The target is an MmcQ family protein from Fusobacterium, possibly a single domain of it: MRELNNFIKDRKIDFKKLEEFGFELIDNSYYYYTSLLKNQFKMSVKISLDNSIFTEIIDTETNEPYILHLLEMKRSGYSEKVYKAYSEILAKIQKECFEDEIFKANYTKEIVAYIKNKYGDKLEFLWEKSPKNAVVRRKSSKKWYAVILTVSKRKLNLDCDEIIEVINLHNIAEEMKKLIDNKKYFPAYHMNKKYWCTICLDGTVELEEIYKLIDISYELAK

The starting design was a 64-residue helical minibinder: MKDFKDMTEEELMEFLRSVIIEKLGYDEDNEDDEEMIEMIAAFAREHYEEYEDPEDFVEDIKNN

Computed backbone of the complex, before any changes:
């Protein structure tokens, strides 16, 4: 049985979709079994609740394990067909049963859920080499109303190198002047500070206050 | 300095990028810096109407 370290990177298990895919929960692990190449091989996939995934291929004629690390190095002809079939199953599981988890903070997860539930909007990841930065746009106008970033607190002129998740939100200039205090509400770093503020997603501002500001920003994006 | 309304798309993007590179000290030949330049420029391109004129943008970027 082989552990796949990169399979779960920046992803989380959707247990409902595991079950819909055909996984069965046995002793705190999810198991899936299938056949490859007209029943010539049996493939098993084990997903543990600790976010580890293991696979095994058994040759049905010999009832012995098929060694995947040798397949990767010395595959040709028939062994390449086995590897491709195996890889297609894994890709389908990953696509259908896992969700991206780029942002880790509980506050961020609550905000993403709020936006999805109220507005039906999703995070858009526009920068391949900066994957922990996302925008949210209003569908009707395509205008950005929220930006979720991972930044150092030092960028907010705090004497700290801690990396945190933040949200940038839009407001009219008059309200922004009242809001900015450089303690809870910061001028947006590298963005128009007249109309955008940065809020740390670490509990310094209550979620209900952030939701109100999201709604204001959404309405300005019309 | 040419007003935003008088800029073509190409002129606008060139202006936004040049200000970001110059005022923030980024190196466009560095891959990580180029991603930051691209991100900041994309936001500015989407919302440049929030600035009254190009000098407001320059001042905003300069005061990061």
């Amino acid at each position: 049985m082989r552990e796949l370290n990169n399979f779960i990177k920046d992803r989380k298990i959707d247990f409902k979709k595991l079950e819909e895919f055909g996984f069965e929960l046995i002793d705190n692990s999810y198991y899936y079994y299938t056949s490859l190449l007209k029943n010539q091989f049996k493939m098993s996939v084990k997903i543990s609740l600790d976010n580890s995934i293991f696979t095994e291929i058994i040759d049905t004629e010999t009832n012995e394990p098929y060694i995947l690390h040798l397949l990767e190095m010395k595959r040709s002809g028939y062994s390449e067909k086995v590897y491709k079939a195996y890889s297609e199953i894994l890709a389908k599981i990953q696509k259908e049963c896992f969700e991206d988890e780029i942002f880790k903070a509980n506050y961020t997860k609550e905000i993403v859920a709020y936006i999805k539930n109220k507005y039906g909007d999703k995070l858009e990841f526009l920068w391949e080499k900066s994957p922990k930065n996302a925008v949210v746009r209003r569908k009707s106008s395509k205008k950005w109303y929220a930006v979720i970033l991972t930044v150092s607190k030092r960028k907010l002129n705090l004497d700290c190198d801690e990396i945190i998740e933040v949200i940038n939100l839009h407001n009219i200039a008059e309200e922004m002047k009242k809001l900015i205090d450089n303690k809870k509400y910061f001028p947006a770093y590298h963005m128009n500070k007249k109309y955008w503020c940065t809020i740390c997603l670490d509990g310094t501002v209550e979620l209900e206050e952030i939701y109100k500001l999201i709604d204001i920003s959404y309405e300005l994006a019309k | 300095m040419k007003d935003f309304k008088d800029m073509t798309e190409e002129e606008l993007m060139e202006f936004l990028r040049s200000v970001i590179i110059e005022k923030l000290g980024y190196d466009e030949d560095n891959e990580d810096d180029e991603e930051m330049i691209e991100m900041i420029a994309a936001f500015a391109r989407e919302h440049y109407e929030e600035y009254e004129d190009p000098e407001d943008f320059v001042e905003d970027i300069k005061n990061n």

The target site consisted mostly of loops, with a few strand residues. It combined aromatics (W127, W144, W196), several lysines and a loop running from A188 to Y195. Structures and outcomes alike were computed, and none has experimental support. Each variant was built from the best design so far, the incumbent, and compared with it. All swaps were in the binder, and their contact partners belong to the target.

## Variant 1: M36E

Binder M36, in helix 2, had no stable partner on the target. With glutamate there, the complex was predicted to form far more readily. E36 hydrogen-bonded to target H190, probably giving an idle position a useful polar contact. This became the incumbent.

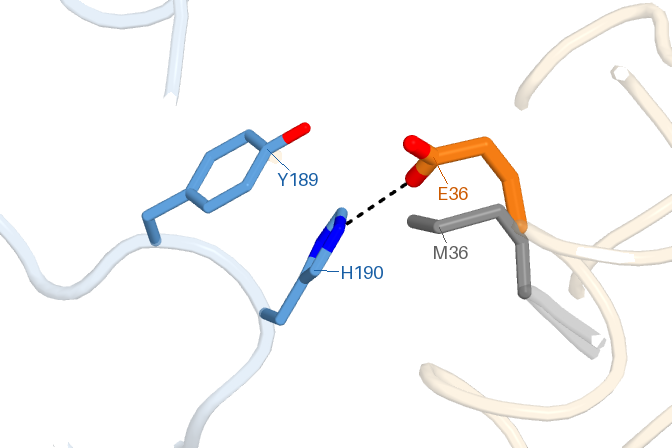
M36E beside target Y189 and H190, with the old side chain gray, the new one orange and target residues blue. Throughout, dashed lines are the polar contacts of just the one model drawn; the text follows the consensus of the predictions, so the two can differ.

## Variant 2: F43Q and D60Y

Binder F43, in helix 2, lay against target W127, W144, V147, L149, H190 and M191. Binder D60, in helix 3, touched N192 and held K193 through a salt bridge and a hydrogen bond to its backbone. By the model's reckoning, the double swap was a weaker binder. The pose shifted, Q43 kept only W144 and M191, and Y60 made no lasting contact. A new salt bridge from binder D32 to target K155 apparently did not compensate.

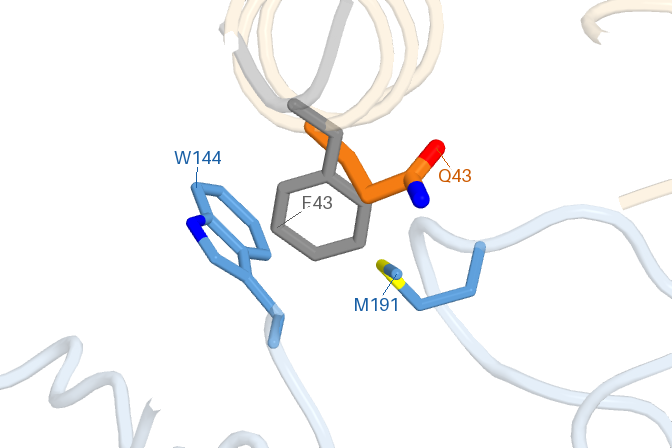
F43Q near target W144 and M191, with the old binder overlaid on the new pose.

## Variant 3: E50A

Binder E50, in helix 2, rested against target Y195 and hydrogen-bonded to W196. Relative to the incumbent, alanine made a much poorer predicted binder. A50 still touched Y195, but the hydrogen bond disappeared, as did binder D60's salt bridge. The carboxylate probably helped anchor this end of the helix.

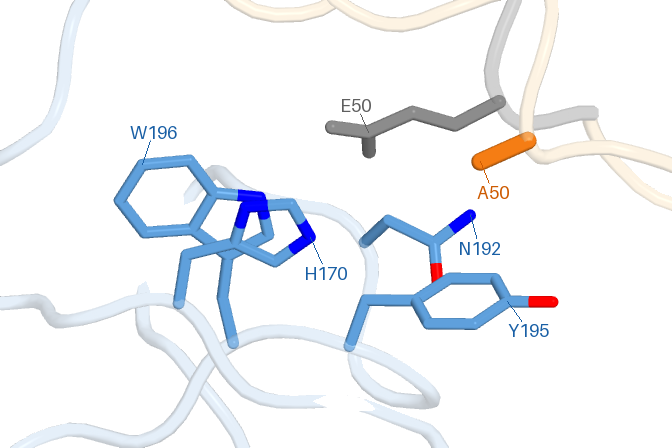
E50A with target H170, N192, Y195 and W196.

## Variant 4: Y51S

Binder Y51, in the loop after helix 2, leaned on target N192. With serine, the complex was expected to form far less readily. No reliable pose emerged, suggesting that a small hydroxyl side chain could not replace the ring's packing.

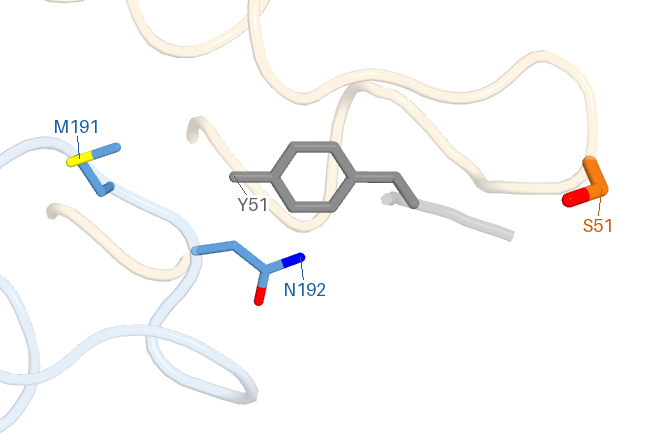
Y51S overlaid on the earlier pose, near target M191 and N192.

## Variant 5: M39F and E46K

In binder helix 2, M39 touched target W127 and N133, while E46 lay against W144 and formed a salt bridge with R137. The model rated this pair of swaps far weaker than the incumbent and could not place the binder with confidence. Charge repulsion at 46 or crowding at 39 could have been responsible.

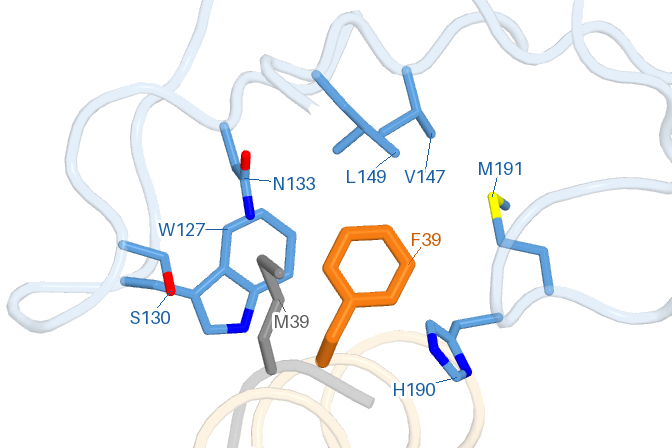
M39F amid target residues including W127, N133 and H190.

## Variant 6: D60A

Binder D60 engaged target N192 and both the backbone and charge of K193. Trimming it to alanine gave a poorer predicted binder. A60 retained the N192 contact and made a backbone-to-backbone hydrogen bond with K193. The missing salt bridge was a likely cost, though contacts also changed elsewhere.

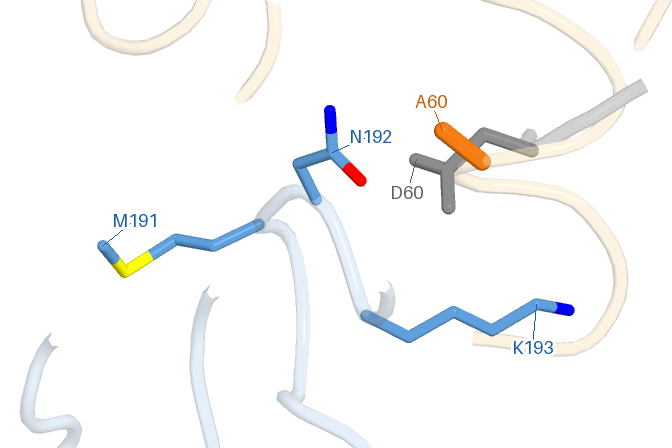
D60A beside target M191, N192 and K193.

## Variant 7: I40N

Binder I40, in helix 2, sat against target H190. With asparagine, the complex was predicted to form much less readily. N40 kept that contact and added a hydrogen bond to H190, while binder D60 lost its packing against N192. These contacts hardly explain so large a drop, though burying a polar amide may have been costly.

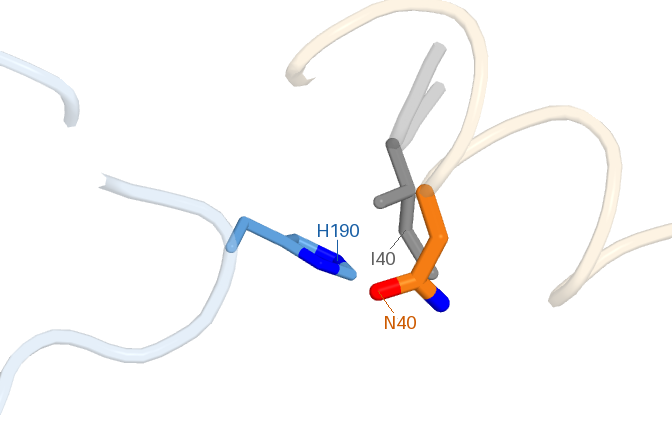
I40N next to target H190.

## Variant 8: E46R

Binder E46 paired with target R137 and touched W144. By the model's estimate, the arginine variant bound far more weakly. It had no dependable pose, plausibly because a positive side chain now faced the positive R137.

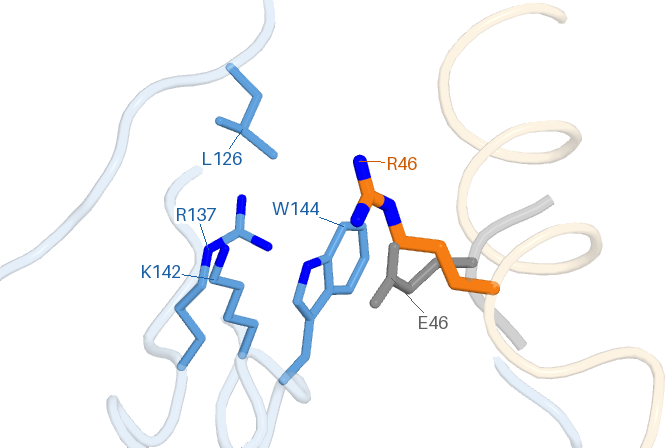
E46R with target L126, R137, K142 and W144.

## Variant 9: E46D and E52L

Binder E46 reached target R137 and W144, whereas the binder's loop residue E52 only grazed K194. Together, the swaps made a much poorer predicted binder. D46 kept W144 but lost the salt bridge, L52 had no stable partner, and binder N64 lost its hydrogen bonds to H190. Aspartate may have been too short, although its effect was not separated from that of E52L.

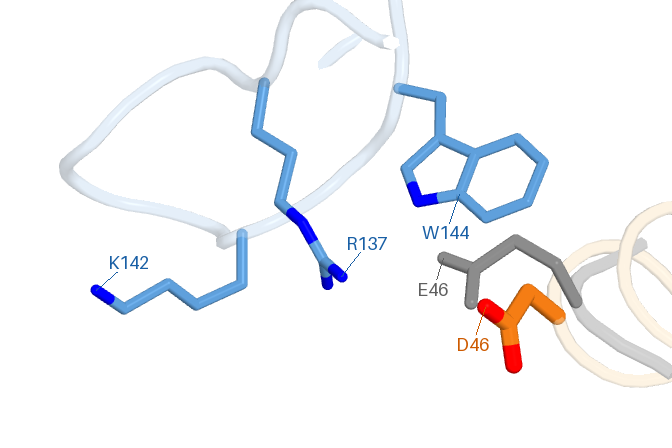
E46D near target R137, K142 and W144.

## Variant 10: D60Y

Binder D60, the partner of target N192 and K193, became tyrosine, this time alone. The complex was predicted to form far less readily, and no convincing pose was found. Lost charge and added bulk probably both hurt. The contacts do not explain why the same swap fared less badly alongside F43Q.

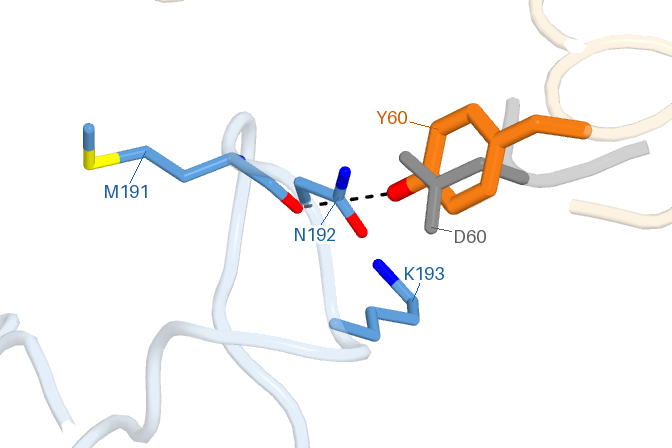
D60Y beside target M191, N192 and K193.

## Variant 11: M39R and I40R

Binder M39 touched target W127 and N133, and its neighbor I40 touched H190. The double arginine variant was computed to be a far weaker binder, with no trustworthy placement. Two long cations presumably suited this packing surface poorly, but neither could be blamed individually.

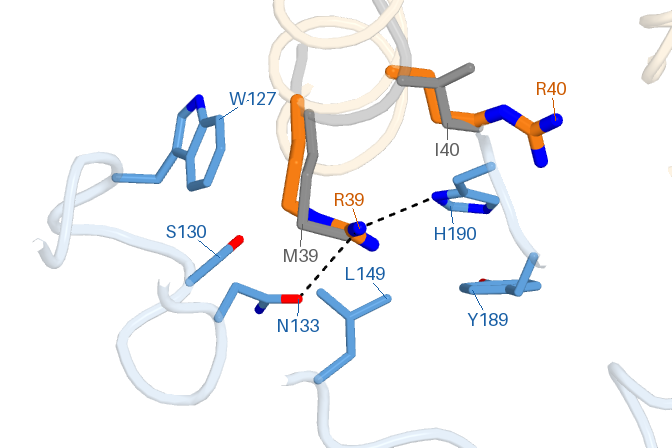
M39R and I40R among target residues including W127, N133 and H190.

## Variant 12: M39V

The incumbent still carried only M36E, with its M39 against target W127 and N133. Valine at 39 made a better predicted binder. V39 kept W127 and released N133, while binder E38 gained contact with W127 and F43 lost L149. The smaller side chain may have let the helix settle against the tryptophan. M39V was carried forward.

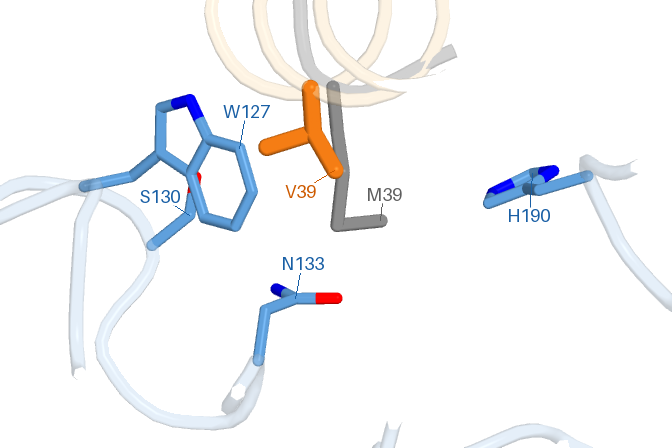
M39V with target W127, S130, N133 and H190.

## Variant 13: Y51H and D60T

Binder Y51 and D60 both touched target N192, and D60 also held K193. With both swapped, the complex was expected to form far less readily than the new incumbent's. The pose was uncertain. The loss fit earlier results at both positions, though their shares could not be separated.

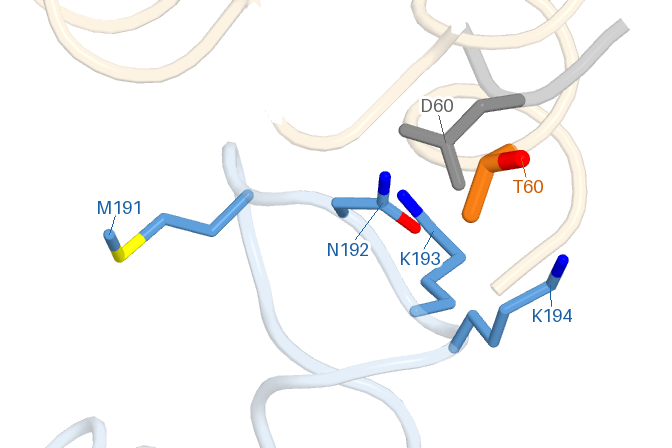
D60T overlaid on the earlier pose, near target M191, N192, K193 and K194.

## Variant 14: E36Q

In this incumbent, binder E36 only brushed target Y189 and H190. The model judged the glutamine variant a weaker binder. Q36 remained in marginal contact with H190, so the contacts explain little. A negative charge may simply have suited this lysine-rich site, which would also fit the gain over methionine.

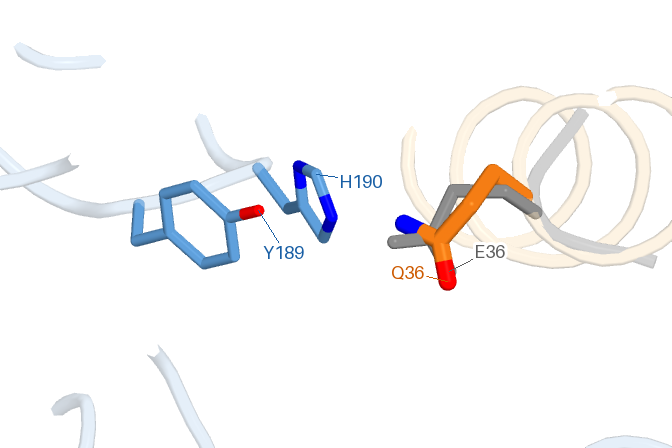
E36Q beside target Y189 and H190.

## Variant 15: Y51V

Binder Y51 still rested on target N192. Relative to the incumbent, valine made a much poorer predicted binder, without a reliable pose. Taken with the serine result, this suggested that the position needed tyrosine's size and shape, perhaps partly to support the binder's own loop.

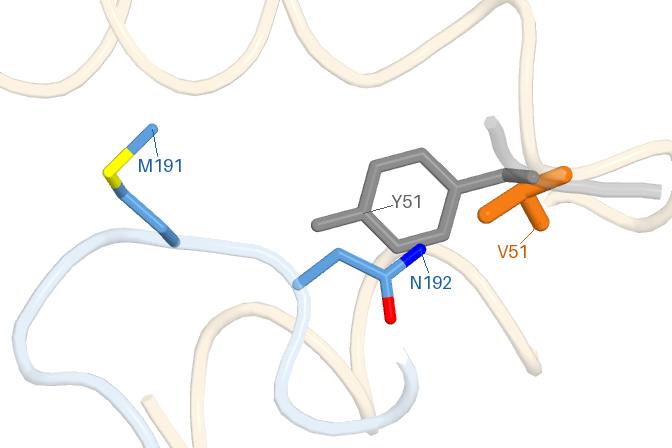
Y51V overlaid on the earlier pose, near target M191 and N192.

## Variant 16: E35A and F43M

In binder helix 2, E35 lay against target K129, and F43 against W127, W144, V147, H190 and M191. With both swaps, the complex was predicted to form more readily. A35 kept K129 and hydrogen-bonded through its backbone to S130. M43 retained W144, H190 and M191, and binder V39 picked up N133. Smaller nonpolar side chains may have seated the helix better, but neither swap was tested alone. Both were kept.

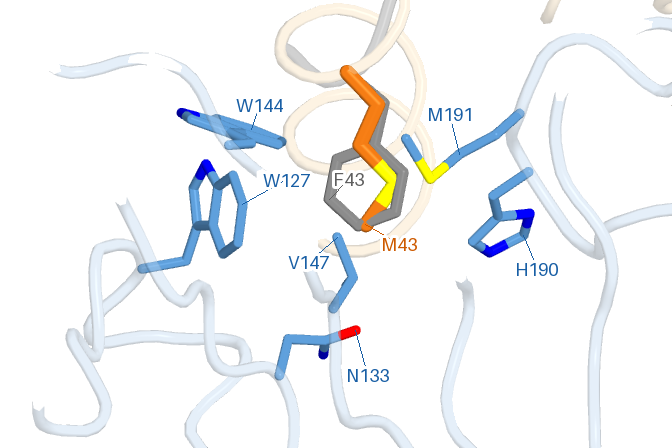
F43M with target W127, N133, W144, V147, H190 and M191.

## The overall best design

The last incumbent carried E35A, M36E, M39V and F43M. It had a confidently modelled interface and was predicted to bind far better than the start.

Its sequence was: MKDFKDMTEEELMEFLRSVIIEKLGYDEDNEDDEAEIEVIAAMAREHYEEYEDPEDFVEDIKNN

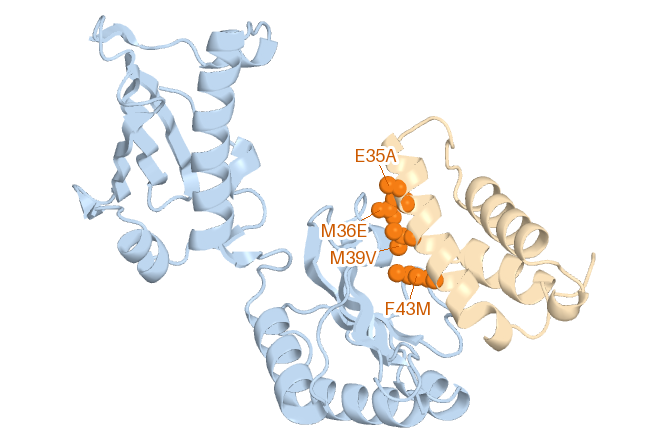
The whole final complex, with the target pale blue, the binder pale orange and side chains that differ from the start as orange spheres.

## What the target wants

The predictions favored a nonpolar face on binder helix 2: compact valine at 39 against target W127, isoleucine at 40 against H190, and a hydrophobic residue at 43 against W144 and M191. The best design paired methionine at 43 with alanine at 35.

Around that face, they favored acidic binder residues: E36 near target H190, E46 by W144 and R137 (although that salt bridge was absent from the final model), E50 hydrogen-bonded to W196, and D60 paired with K193. Binder Y51, against target N192, outperformed every variant that replaced it.

The changes to avoid, by these predictions, were removing or reversing those charges, shrinking Y51, putting bulk at 60, and placing polar or positive side chains in the nonpolar face, even where they could add a hydrogen bond.